An arginine on a loop near the N-terminus is the landmark of this site on an ANTAR domain-containing protein from Nocardia. The binder is an antibody Fv, numbered sequentially along each chain. All structures and outcomes here come from computational predictions assessed at the interface, and none is measured.

Target: MTIYANSRSMTSSVTVEWAWRAARSEPAWRLSWLPHHLTREQARAGMELAELLGRTDSVADNQEQARADALAGALGLTVQAALSVLHQRMYDRHPRD

Starting design: VH: QVQLQESGPGLVKPSETLSLTCSVSGGSVSGHDLTWIRQPPGKGLEWVGYINIDGDTYYNPSLKSRITISVAPSKNHFSLELTSMTAADTAVYYCARDSDEDDELSEYWGQGTLVTVSS VL: DIVMTQSPVSLPVTPGEPASISCNSSQSLQKSRRIALLDWYLQKPGQSPKLMIYLFSDRLFGVPDRFSGSGSGTDFTLKISRVEAEDVGVYYCMQQLHGTATFGPGTRVDIK

In silico complex, binder last:
């Protein structure tokens, strides 16, 4: 288990990206690498996608590619758009707030 | 208003299994994080574990092989089983649930129940 | 595992005076400049614990403004600007960085 989730946050042992509950009513969640409120399921998908794309430089097989496409689709993104955002955040190592 | 109440035996023999139930009224166990915490007499708080809204369980690593947390939605209960009890497990056991979506970010706790392990 | 420590173990206070409780973690709890995954609980005598401050500095509704949390990284402080008799009890910090919660050992605040 690499994603640790409760009613207030999601963290990971393999990525620095994280999610938190920012509002009382749905869509209540925020994800560290996207700017808008998300459902809990979308925040989870964003966490899984960040782990997957941070773990490999390229997708190893068709099942991993299909999973990446599905996770990105749940967020309204392509895998390439998600990679672009996550890659840019790796260059910015300093906290922004 | 949401209220939680722990129930179960107050006395357990060494090596036996503790079974505690948390009854929830004024709210639901479904769709919530459900937590067990304990406190040995005169000592600090120790979390035992929780089951989250997705059904994933998170257990205290020092206890994890002995812990089972489960939910009975039809009875509006959740439960703790702790196997192989020893004197070190003597404590007040609390159950807790996270807040409702429309409430403040607070938690609901039971009053606690003392469990004594005696030889 | 993340090890949590608190100091002092016991803190006798005179009403009206300030109090300061320290909490230290073996790993950074910081997620952003404004957010660390550290909470503060108070257990008053004979009561169940209550969450008072979450995300190191945010007071829950109804918690008096004389309570404030601060810190960063591995070092966090709970301050009470003017202690009142109702503030007696044991204060615990708690971390939830990786899904497993750990309480600090507690700081007992008593009136002298």
């Amino acid at each position: 288990m690499t994603i640790y989730a409760n009613s207030r946050s999601m963290t990971s042992s393999v990525t620095v990206e994280w999610a938190w509950r920012a509002a009382r009513s749905e869509p209540a969640w925020r994800l560290s690498w996207l700017p808008h409120h998300l459902t809990r399921e979308q925040a989870r998908a964003g966490m899984e996608l960040a782990e997957l794309l941070g773990r490999t430089d390229s997708v190893a097989d068709n099942q991993e590619q299909a999973r990446a496409d599905a996770l990105a689709g749940a967020l309204g993104l392509t895998v390439q758009a998600a990679l672009s955002v996550l890659h840019q955040r790796m260059y910015d190592r300093h906290p922004r707030d | 208003q949401v209220q939680l109440q722990e129930s179960g035996p107050g006395l357990v023999k060494p090596s036996e299994t503790l079974s505690l139930t948390c009854s929830v009224s004024g709210g639901s166990v479904s769709g919530h994080d459900l937590t067990w915490i304990r406190q040995p007499p005169g000592k600090g708080l120790e979390w035992v574990g929780y089951i989250n809204i997705d059904g994933d369980t998170y257990y205290n690593p020092s206890l994890k092989s002995r812990i089972t947390i489960s939910v009975a939605p039809s009875k509006n209960h959740f439960s703790l089983e702790l196997t192989s009890m020893t004197a070190a497990d003597t404590a007040v056991y609390y159950c807790a649930r996270d807040s409702d979506e429309d409430d403040e970010l607070s938690e609901y706790w039971g009053q606690g129940t003392l469990v004594t392990v005696s030889s | 595992d993340i090890v949590m420590t608190q100091s002092p173990v016991s803190l006798p206070v005179t009403p009206g005076e300030p109090a300061s409780i320290s909490c230290n973690s073996s790993q950074s709890l910081q997620k952003s400049r404004r957010i660390a995954l550290l909470d503060w609980y108070l257990q008053k005598p004979g009561q169940s614990p209550k969450l008072m401050i979450y995300l190191f500095s945010d007071r829950l509704f109804g918690v008096p403004d004389r309570f404030s949390g601060s810190g960063s990284g591995t070092d966090f402080t709970l301050k009470i600007s003017r202690v009142e008799a109702e503030d007696v009890g044991v204060y615990y910090c708690m971390q939830q960085l990786h899904g497993t919660a750990t309480f600090g050992p507690g700081t007992r605040v008593d009136i002298k």

At the start, that arginine, target Arg8, forms a salt bridge with light Asp39. The heavy chain meets the target from Met1 to Ser7 and offers acidic side chains to target Arg24, Arg40 and Arg44, while light CDR1 lies against target Trp18. Each trial mutates the parent, the best design so far.

## Trial 1: Two aspartates and an isoleucine

If heavy D33L, heavy I53T and light D39L are engineered into this binder, the target is predicted to find it a far looser partner. In the parent, heavy Asp33 hydrogen-bonds to target Ser7, heavy Ile53 rests against target Arg40, and light Asp39 pairs with target Arg8. The variant cannot be placed reliably. Leucine can make neither aspartate's polar bonds, a plausible cause, though the mutations are not separated. The parent stays.

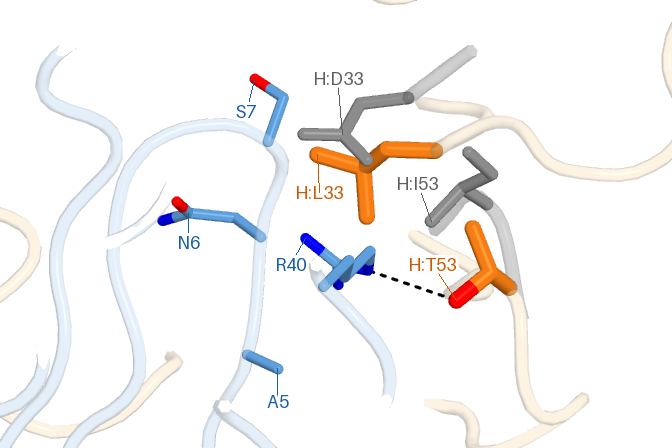
Heavy D33L and I53T near target Asn6, Ser7 and Arg40, with old side chains in gray, new ones in orange and target residues in blue. These views use one predicted model apiece and draw its polar contacts as dashes; the text counts only contacts that most of the models share.

## Trial 2: Light CDR1

Light K31V, R33L and L37I are predicted to be unfavorable for binding. Light Val31 touches target Trp18 as lysine does, position 33 has no steady contact either way, and position 37 remains peripheral. The contacts leave the decline unexplained, although the loop gives up two positive charges. The mutations are dropped.

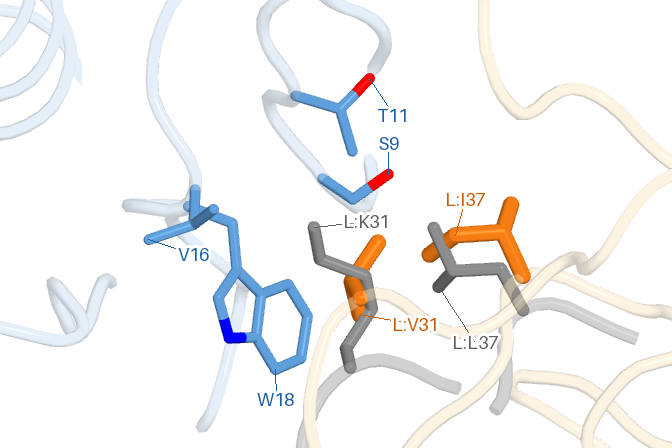
Light K31V and L37I beside target Ser9, Thr11 and Trp18.

## Trial 3: Across the light chain

If light S32Y, D39Q and H98I are made, binding is predicted to be poorer. Light Ser32 has no steady contact in the parent, Asp39 bridges to target Arg8, and His98 lies against target Tyr4. No dependable pose emerges for the variant. Glutamine is polar but cannot form the salt bridge, which may contribute. The parent is kept.

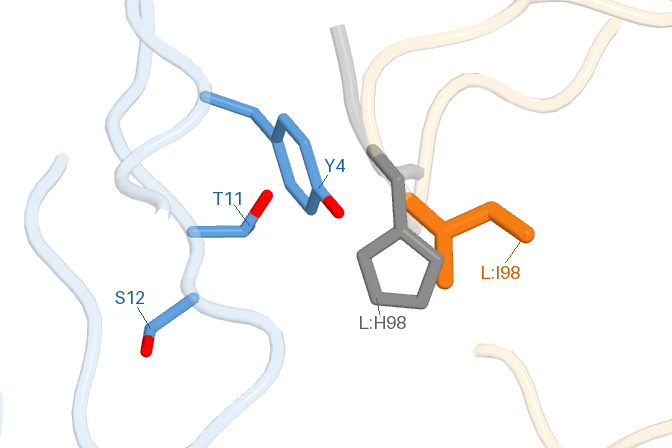
Light H98I with target Tyr4, Thr11 and Ser12.

## Trial 4: Light position 35

Light I35V on the target: a probable wash, by prediction. Valine is one carbon smaller than isoleucine and still meets target Trp18, so that carbon seems dispensable. With nothing gained, light Ile35 stays.

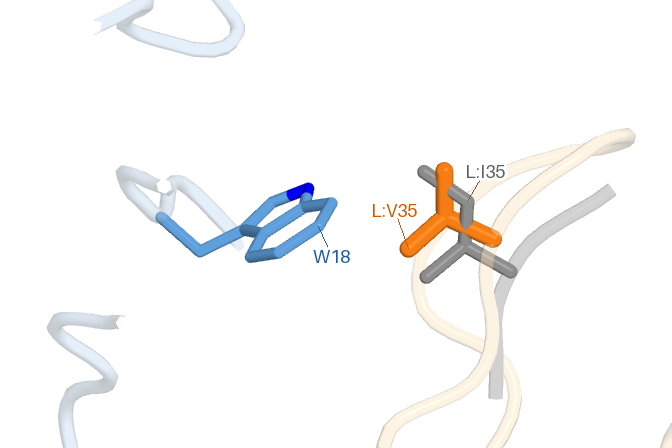
Light I35V next to target Trp18.

## Trial 5: Heavy position 53

With heavy I53Q, the models suggest the binder may well bind more avidly. Both side chains in this CDR2 position lie against target Arg40, on a helix, while heavy Tyr50 loses its hydrogen bond to the target Ala5 backbone. A polar amide may be a better neighbor for arginine than a branched hydrocarbon, but no new bond appears to confirm this. The variant becomes the parent.

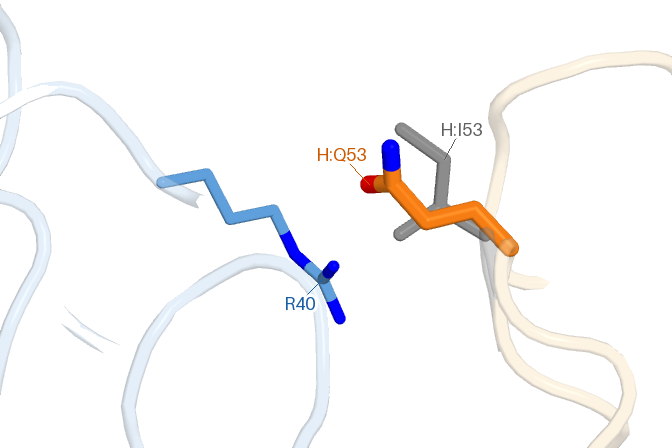
Heavy I53Q beside target Arg40.

## Trial 6: Heavy CDR2, heavy CDR3 and light CDR2

In the heavy N52F, heavy E101V and light F61Y variant, the predicted hold on the target is much weaker. Heavy Glu101 sits near the like charge of target Glu26, and light Phe61 has no steady contact. Heavy Asn52 hydrogen-bonds to the target Ala5 backbone, which a phenyl ring cannot do. That loss or the added bulk may outweigh any relief of repulsion, but the new pose is too uncertain to tell. Nothing is carried forward.

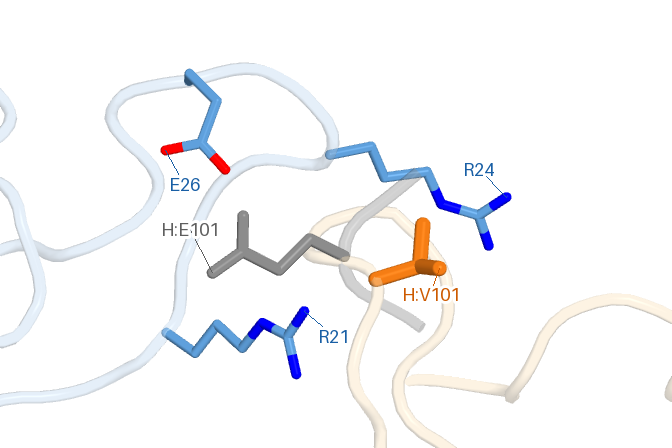
Heavy E101V near target Arg21, Arg24 and Glu26.

## Trial 7: Around target Asn6 and Ser7

If heavy D33N, Y50F and D98S are introduced, the target is expected to find the binder a much looser partner. In the parent, heavy Asp33 hydrogen-bonds to target Ser7, Tyr50 touches target Asn6, and Asp98 touches target Ser7. The variant has no trustworthy pose. The changes look conservative, yet together they remove two charges and a tyrosine hydroxyl from a patch that seems to need them. The parent stands.

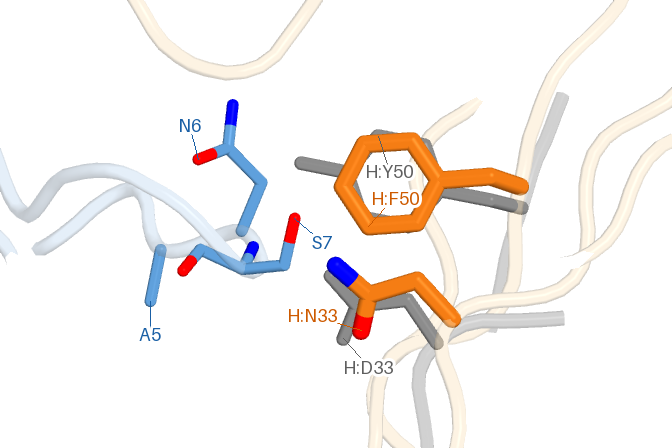
Heavy D33N and Y50F with target Ala5, Asn6 and Ser7.

## Trial 8: Light position 31

Light K31L is computed to be unfavorable for binding. Leucine keeps the contact with target Trp18, adds a backbone hydrogen bond to it and reaches target Thr11, while light Ser32 also meets the tryptophan. More contacts thus accompany a poorer result. Lysine may offer something leucine lacks, perhaps the attraction of a positive charge to an aromatic ring. Light Lys31 stays.

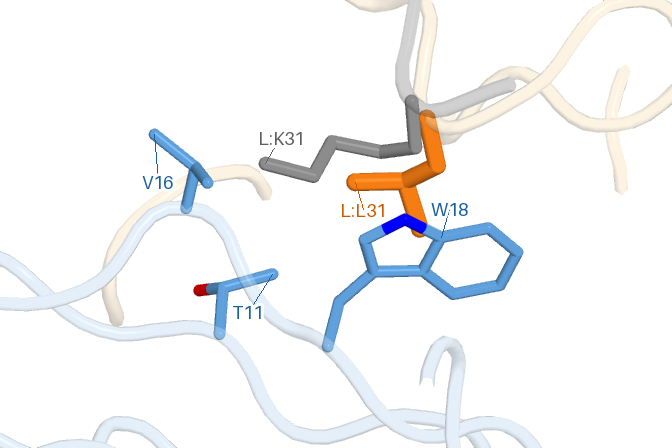
Light K31L among target Thr11, Val16 and Trp18.

## Trial 9: Heavy 58 and 103, light 61

If heavy Y58F, heavy D103G and light F61I are made, predicted binding is better. Heavy Phe58 still lies against target Met1 and Tyr4, but loses tyrosine's hydrogen bonds to the target Ile3 and Ala5 backbone. Heavy Gly103 grazes target Arg21 as well as Arg24, and light Ile61 makes a new contact with Arg24.

Elsewhere, light Tyr41 hydrogen-bonds to target Arg8, light Leu51 presses against that arginine, and light Leu55 meets target Trp20. Glycine may let heavy CDR3 settle more closely, but no single mutation can be credited. All three enter the parent.

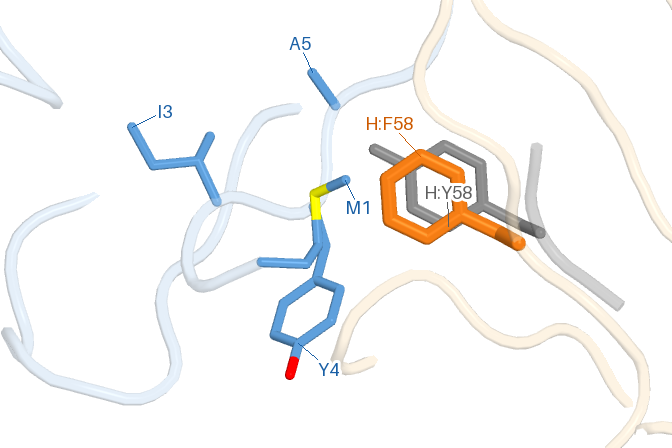
Heavy Y58F beside target Met1, Ile3, Tyr4 and Ala5.

## Trial 10: Heavy 52 and 58, light 31

Heavy N52T, heavy F58L and light K31Q on the target: probable impairment in the models. Heavy Thr52 loses the bond to the target Ala5 backbone, and heavy Leu58 keeps target Tyr4 but not Met1. Light Gln31 stays against target Trp18 and adds a backbone hydrogen bond.

Despite a few gains elsewhere, heavy Asp56 loses its salt bridge to target Arg44, and light Tyr41 and Leu51 leave target Arg8. The heavy CDR2 replacements may fit the target's N-terminal strand less well. The parent is unchanged.

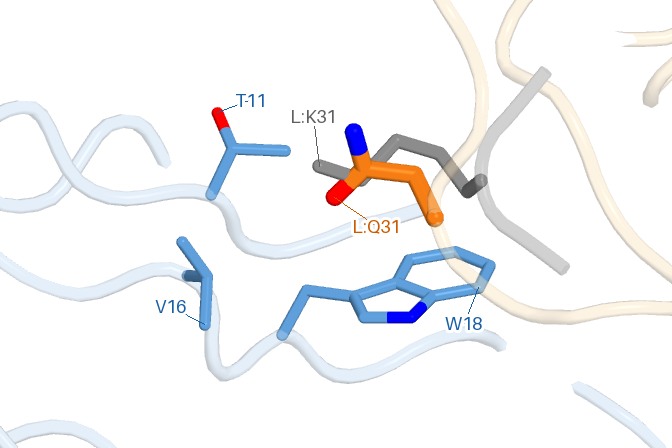
Light K31Q with target Thr11, Val16 and Trp18.

## Trial 11: Light position 31 in the current parent

With light K31L, the binder is predicted to bind far less avidly. Leucine again touches target Thr11 and Trp18, but heavy Glu104 loses its salt bridge to target Arg24, and light Tyr41 and Leu51 disengage from target Arg8. Such scattered losses from one mutation suggest that lysine helps set the position of the whole Fv. It is retained.

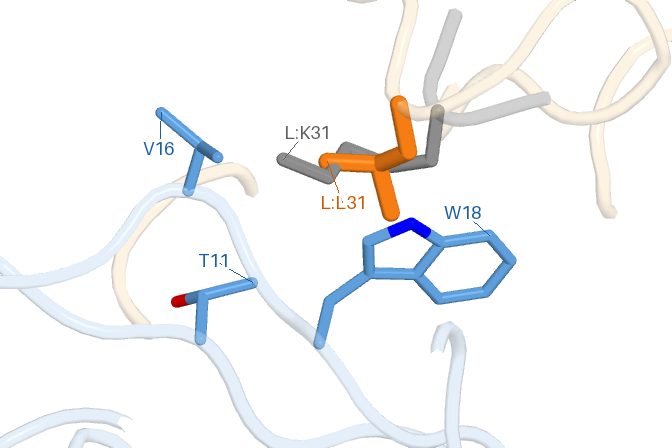
Light K31L in this parent, near target Thr11, Val16 and Trp18.

## Trial 12: Heavy 102, light 61 and 96

In the heavy D102N, light I61F and light Q96T variant, the computed hold on the target is stronger. Heavy position 102 has no steady contact before or after. Light Phe61, the starting residue restored, only skims target Arg24. Light Thr96 gives up glutamine's hydrogen bond to target Asn6 and its contact with Arg8, merely brushing Asn6 and Ser9.

These thinner contacts do not explain the gain, although a shorter side chain might leave target Arg8 more room. This variant is the new parent.

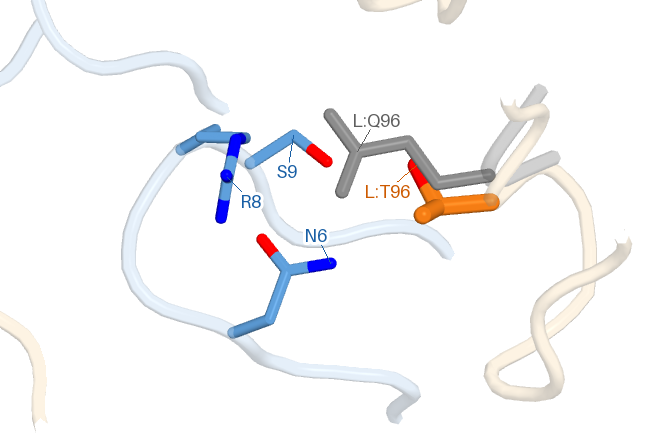
Light Q96T near target Asn6, Arg8 and Ser9.

## Trial 13: Heavy 103, light 31 and 58

If heavy G103Q, light K31M and light D58Y are engineered in, the target is predicted to find the binder a looser partner. Heavy position 103 keeps its backbone bond to target Arg21, and light Met31 still meets target Trp18. Light Tyr58 adds a hydrogen bond to target Trp20 and a contact with Ala22. The new contacts give no reason for the decline, but losing lysine fits the earlier trials. The parent stays.

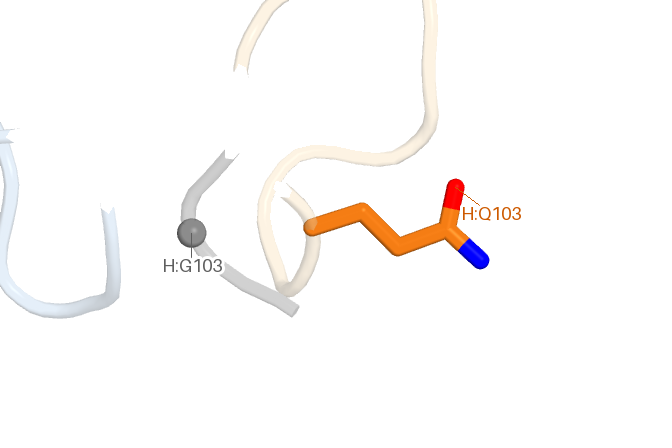
Heavy G103Q, with the old binder laid onto the new pose and no target residue close enough to draw.

## Trial 14: Three light-chain leucines

Light L37R, L55F and L60F are predicted to be strongly unfavorable for binding. In the parent, light Leu55 rests against target Trp20, Leu37 skirts target Ser9, Thr11 and Trp18, and Leu60 grazes target Arg24. Every replacement is larger, so crowding is plausible, but there is no reliable pose to check. The leucines remain.

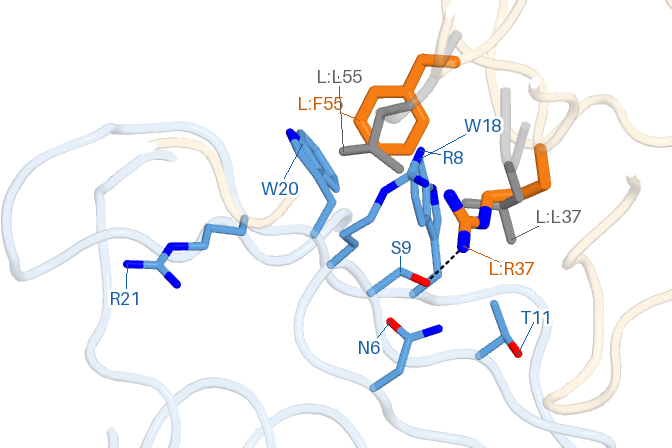
Light L37R and L55F near target Arg8, Trp18, Trp20 and Arg21.

## Trial 15: Heavy-chain charges

If heavy T57K, D100E and E107Q are made, binding is expected to be comparable. Heavy Lys57 just reaches target Met1, and the longer Glu100 adds a salt bridge to target Arg21. Heavy Gln107 loses the bridge to target Arg8, while heavy Asp98 forms one. Heavy Glu104 loses its bridge to target Arg24, and light Tyr41 and Leu51 leave target Arg8. Gains and losses appear to cancel, and the parent is kept.

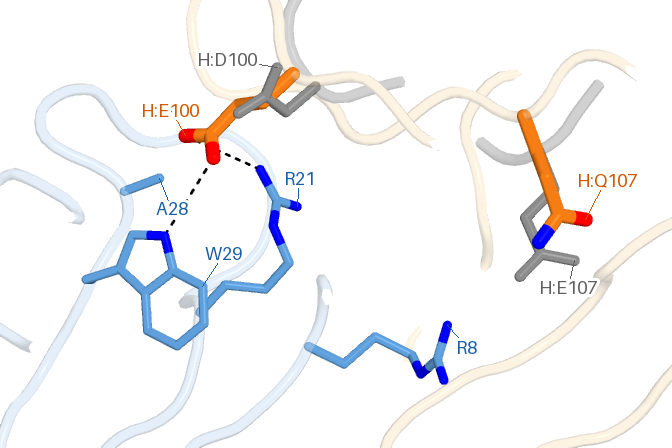
Heavy D100E and E107Q with target Arg8 and Arg21.

## Trial 16: Heavy 53 and 98, light 56

Heavy Q53S, heavy D98E and light F56M on the target: a predicted wash. Heavy Ser53 hydrogen-bonds to target Arg40, and heavy Glu98 adds a hydrogen bond to target Ser7 and a salt bridge to Arg8. Light position 56 has no steady contact either way. Target Arg8 already has acidic partners, so another may add little. The mutations are not adopted.

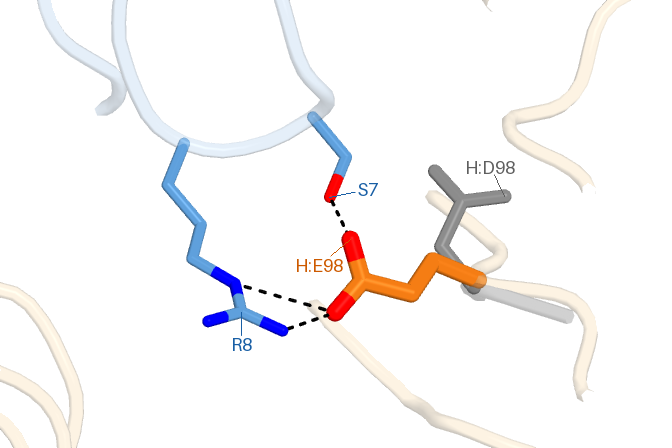
Heavy D98E beside target Ser7 and Arg8.

## Trial 17: Heavy 33, light 31 and 35

With heavy D33S, light K31I and light I35Y, the models have the binder binding much less avidly. The mutations strike two patches: heavy Asp33 bonds to the target Ser7 backbone, light Lys31 meets target Trp18, and light Ile35 touches both Trp18 and Trp20. The variant's placement is uncertain. Lost charges or tyrosine's bulk could be responsible. The parent stands.

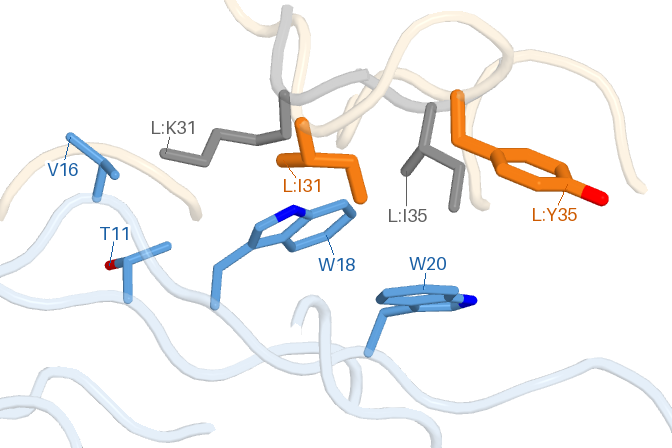
Light K31I and I35Y near target Trp18 and Trp20, with the variant laid onto the earlier design's pose.

## Trial 18: Light 31, 35 and 97

In the light K31F, I35M and L97S variant, the modelled hold on the target is weaker. Light Phe31 touches target Thr11 and Trp18, and Met35 keeps both tryptophan contacts. Light Ser97 loses leucine's backbone hydrogen bond to target Thr11, perhaps because the loop shifts. That loss and the missing lysine are both candidate causes. The parent is kept.

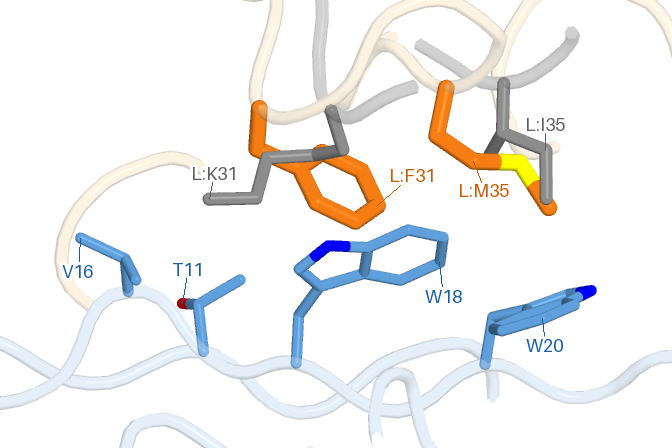
Light K31F and I35M with target Thr11, Trp18 and Trp20.

## The resulting design

The best design comes from trial 12 and carries heavy I53Q, Y58F, D102N and D103G with light Q96T. It is predicted to bind far better than the start, with a confidently modelled interface.

Final design: VH: QVQLQESGPGLVKPSETLSLTCSVSGGSVSGHDLTWIRQPPGKGLEWVGYINQDGDTFYNPSLKSRITISVAPSKNHFSLELTSMTAADTAVYYCARDSDENGELSEYWGQGTLVTVSS VL: DIVMTQSPVSLPVTPGEPASISCNSSQSLQKSRRIALLDWYLQKPGQSPKLMIYLFSDRLFGVPDRFSGSGSGTDFTLKISRVEAEDVGVYYCMQTLHGTATFGPGTRVDIK

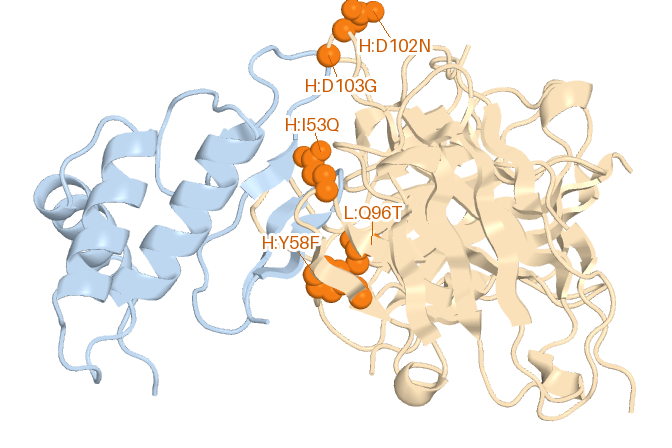
The whole final complex, with the target in pale blue, the binder in pale orange and side chains that differ from the start as orange spheres.

## What this target wants

The predictions favor acidic partners for the target's arginines: light Asp39 and heavy Glu107 at Arg8, heavy Glu104 at Arg24, and heavy Asp54 and Asp56 around Arg40 and Arg44. Beside target Arg40, they prefer polar glutamine to isoleucine at heavy 53.

Along the target's N-terminal segment, they favor hydrogen-bonding side chains at heavy Asp33, Tyr50 and Asn52, and an aromatic ring at heavy 58, although this evidence comes from combined mutations. At target Trp18 and Trp20, they favor light Lys31 with modest aliphatic side chains at light 35 and 55.

The clearest thing to avoid is replacing light Lys31: every variant that does so fares worse in the models, including leucine alone in two parents. The predictions also discourage removing heavy Asp33 or light Asp39, crowding the tryptophans, and judging a mutation only by the contacts it adds.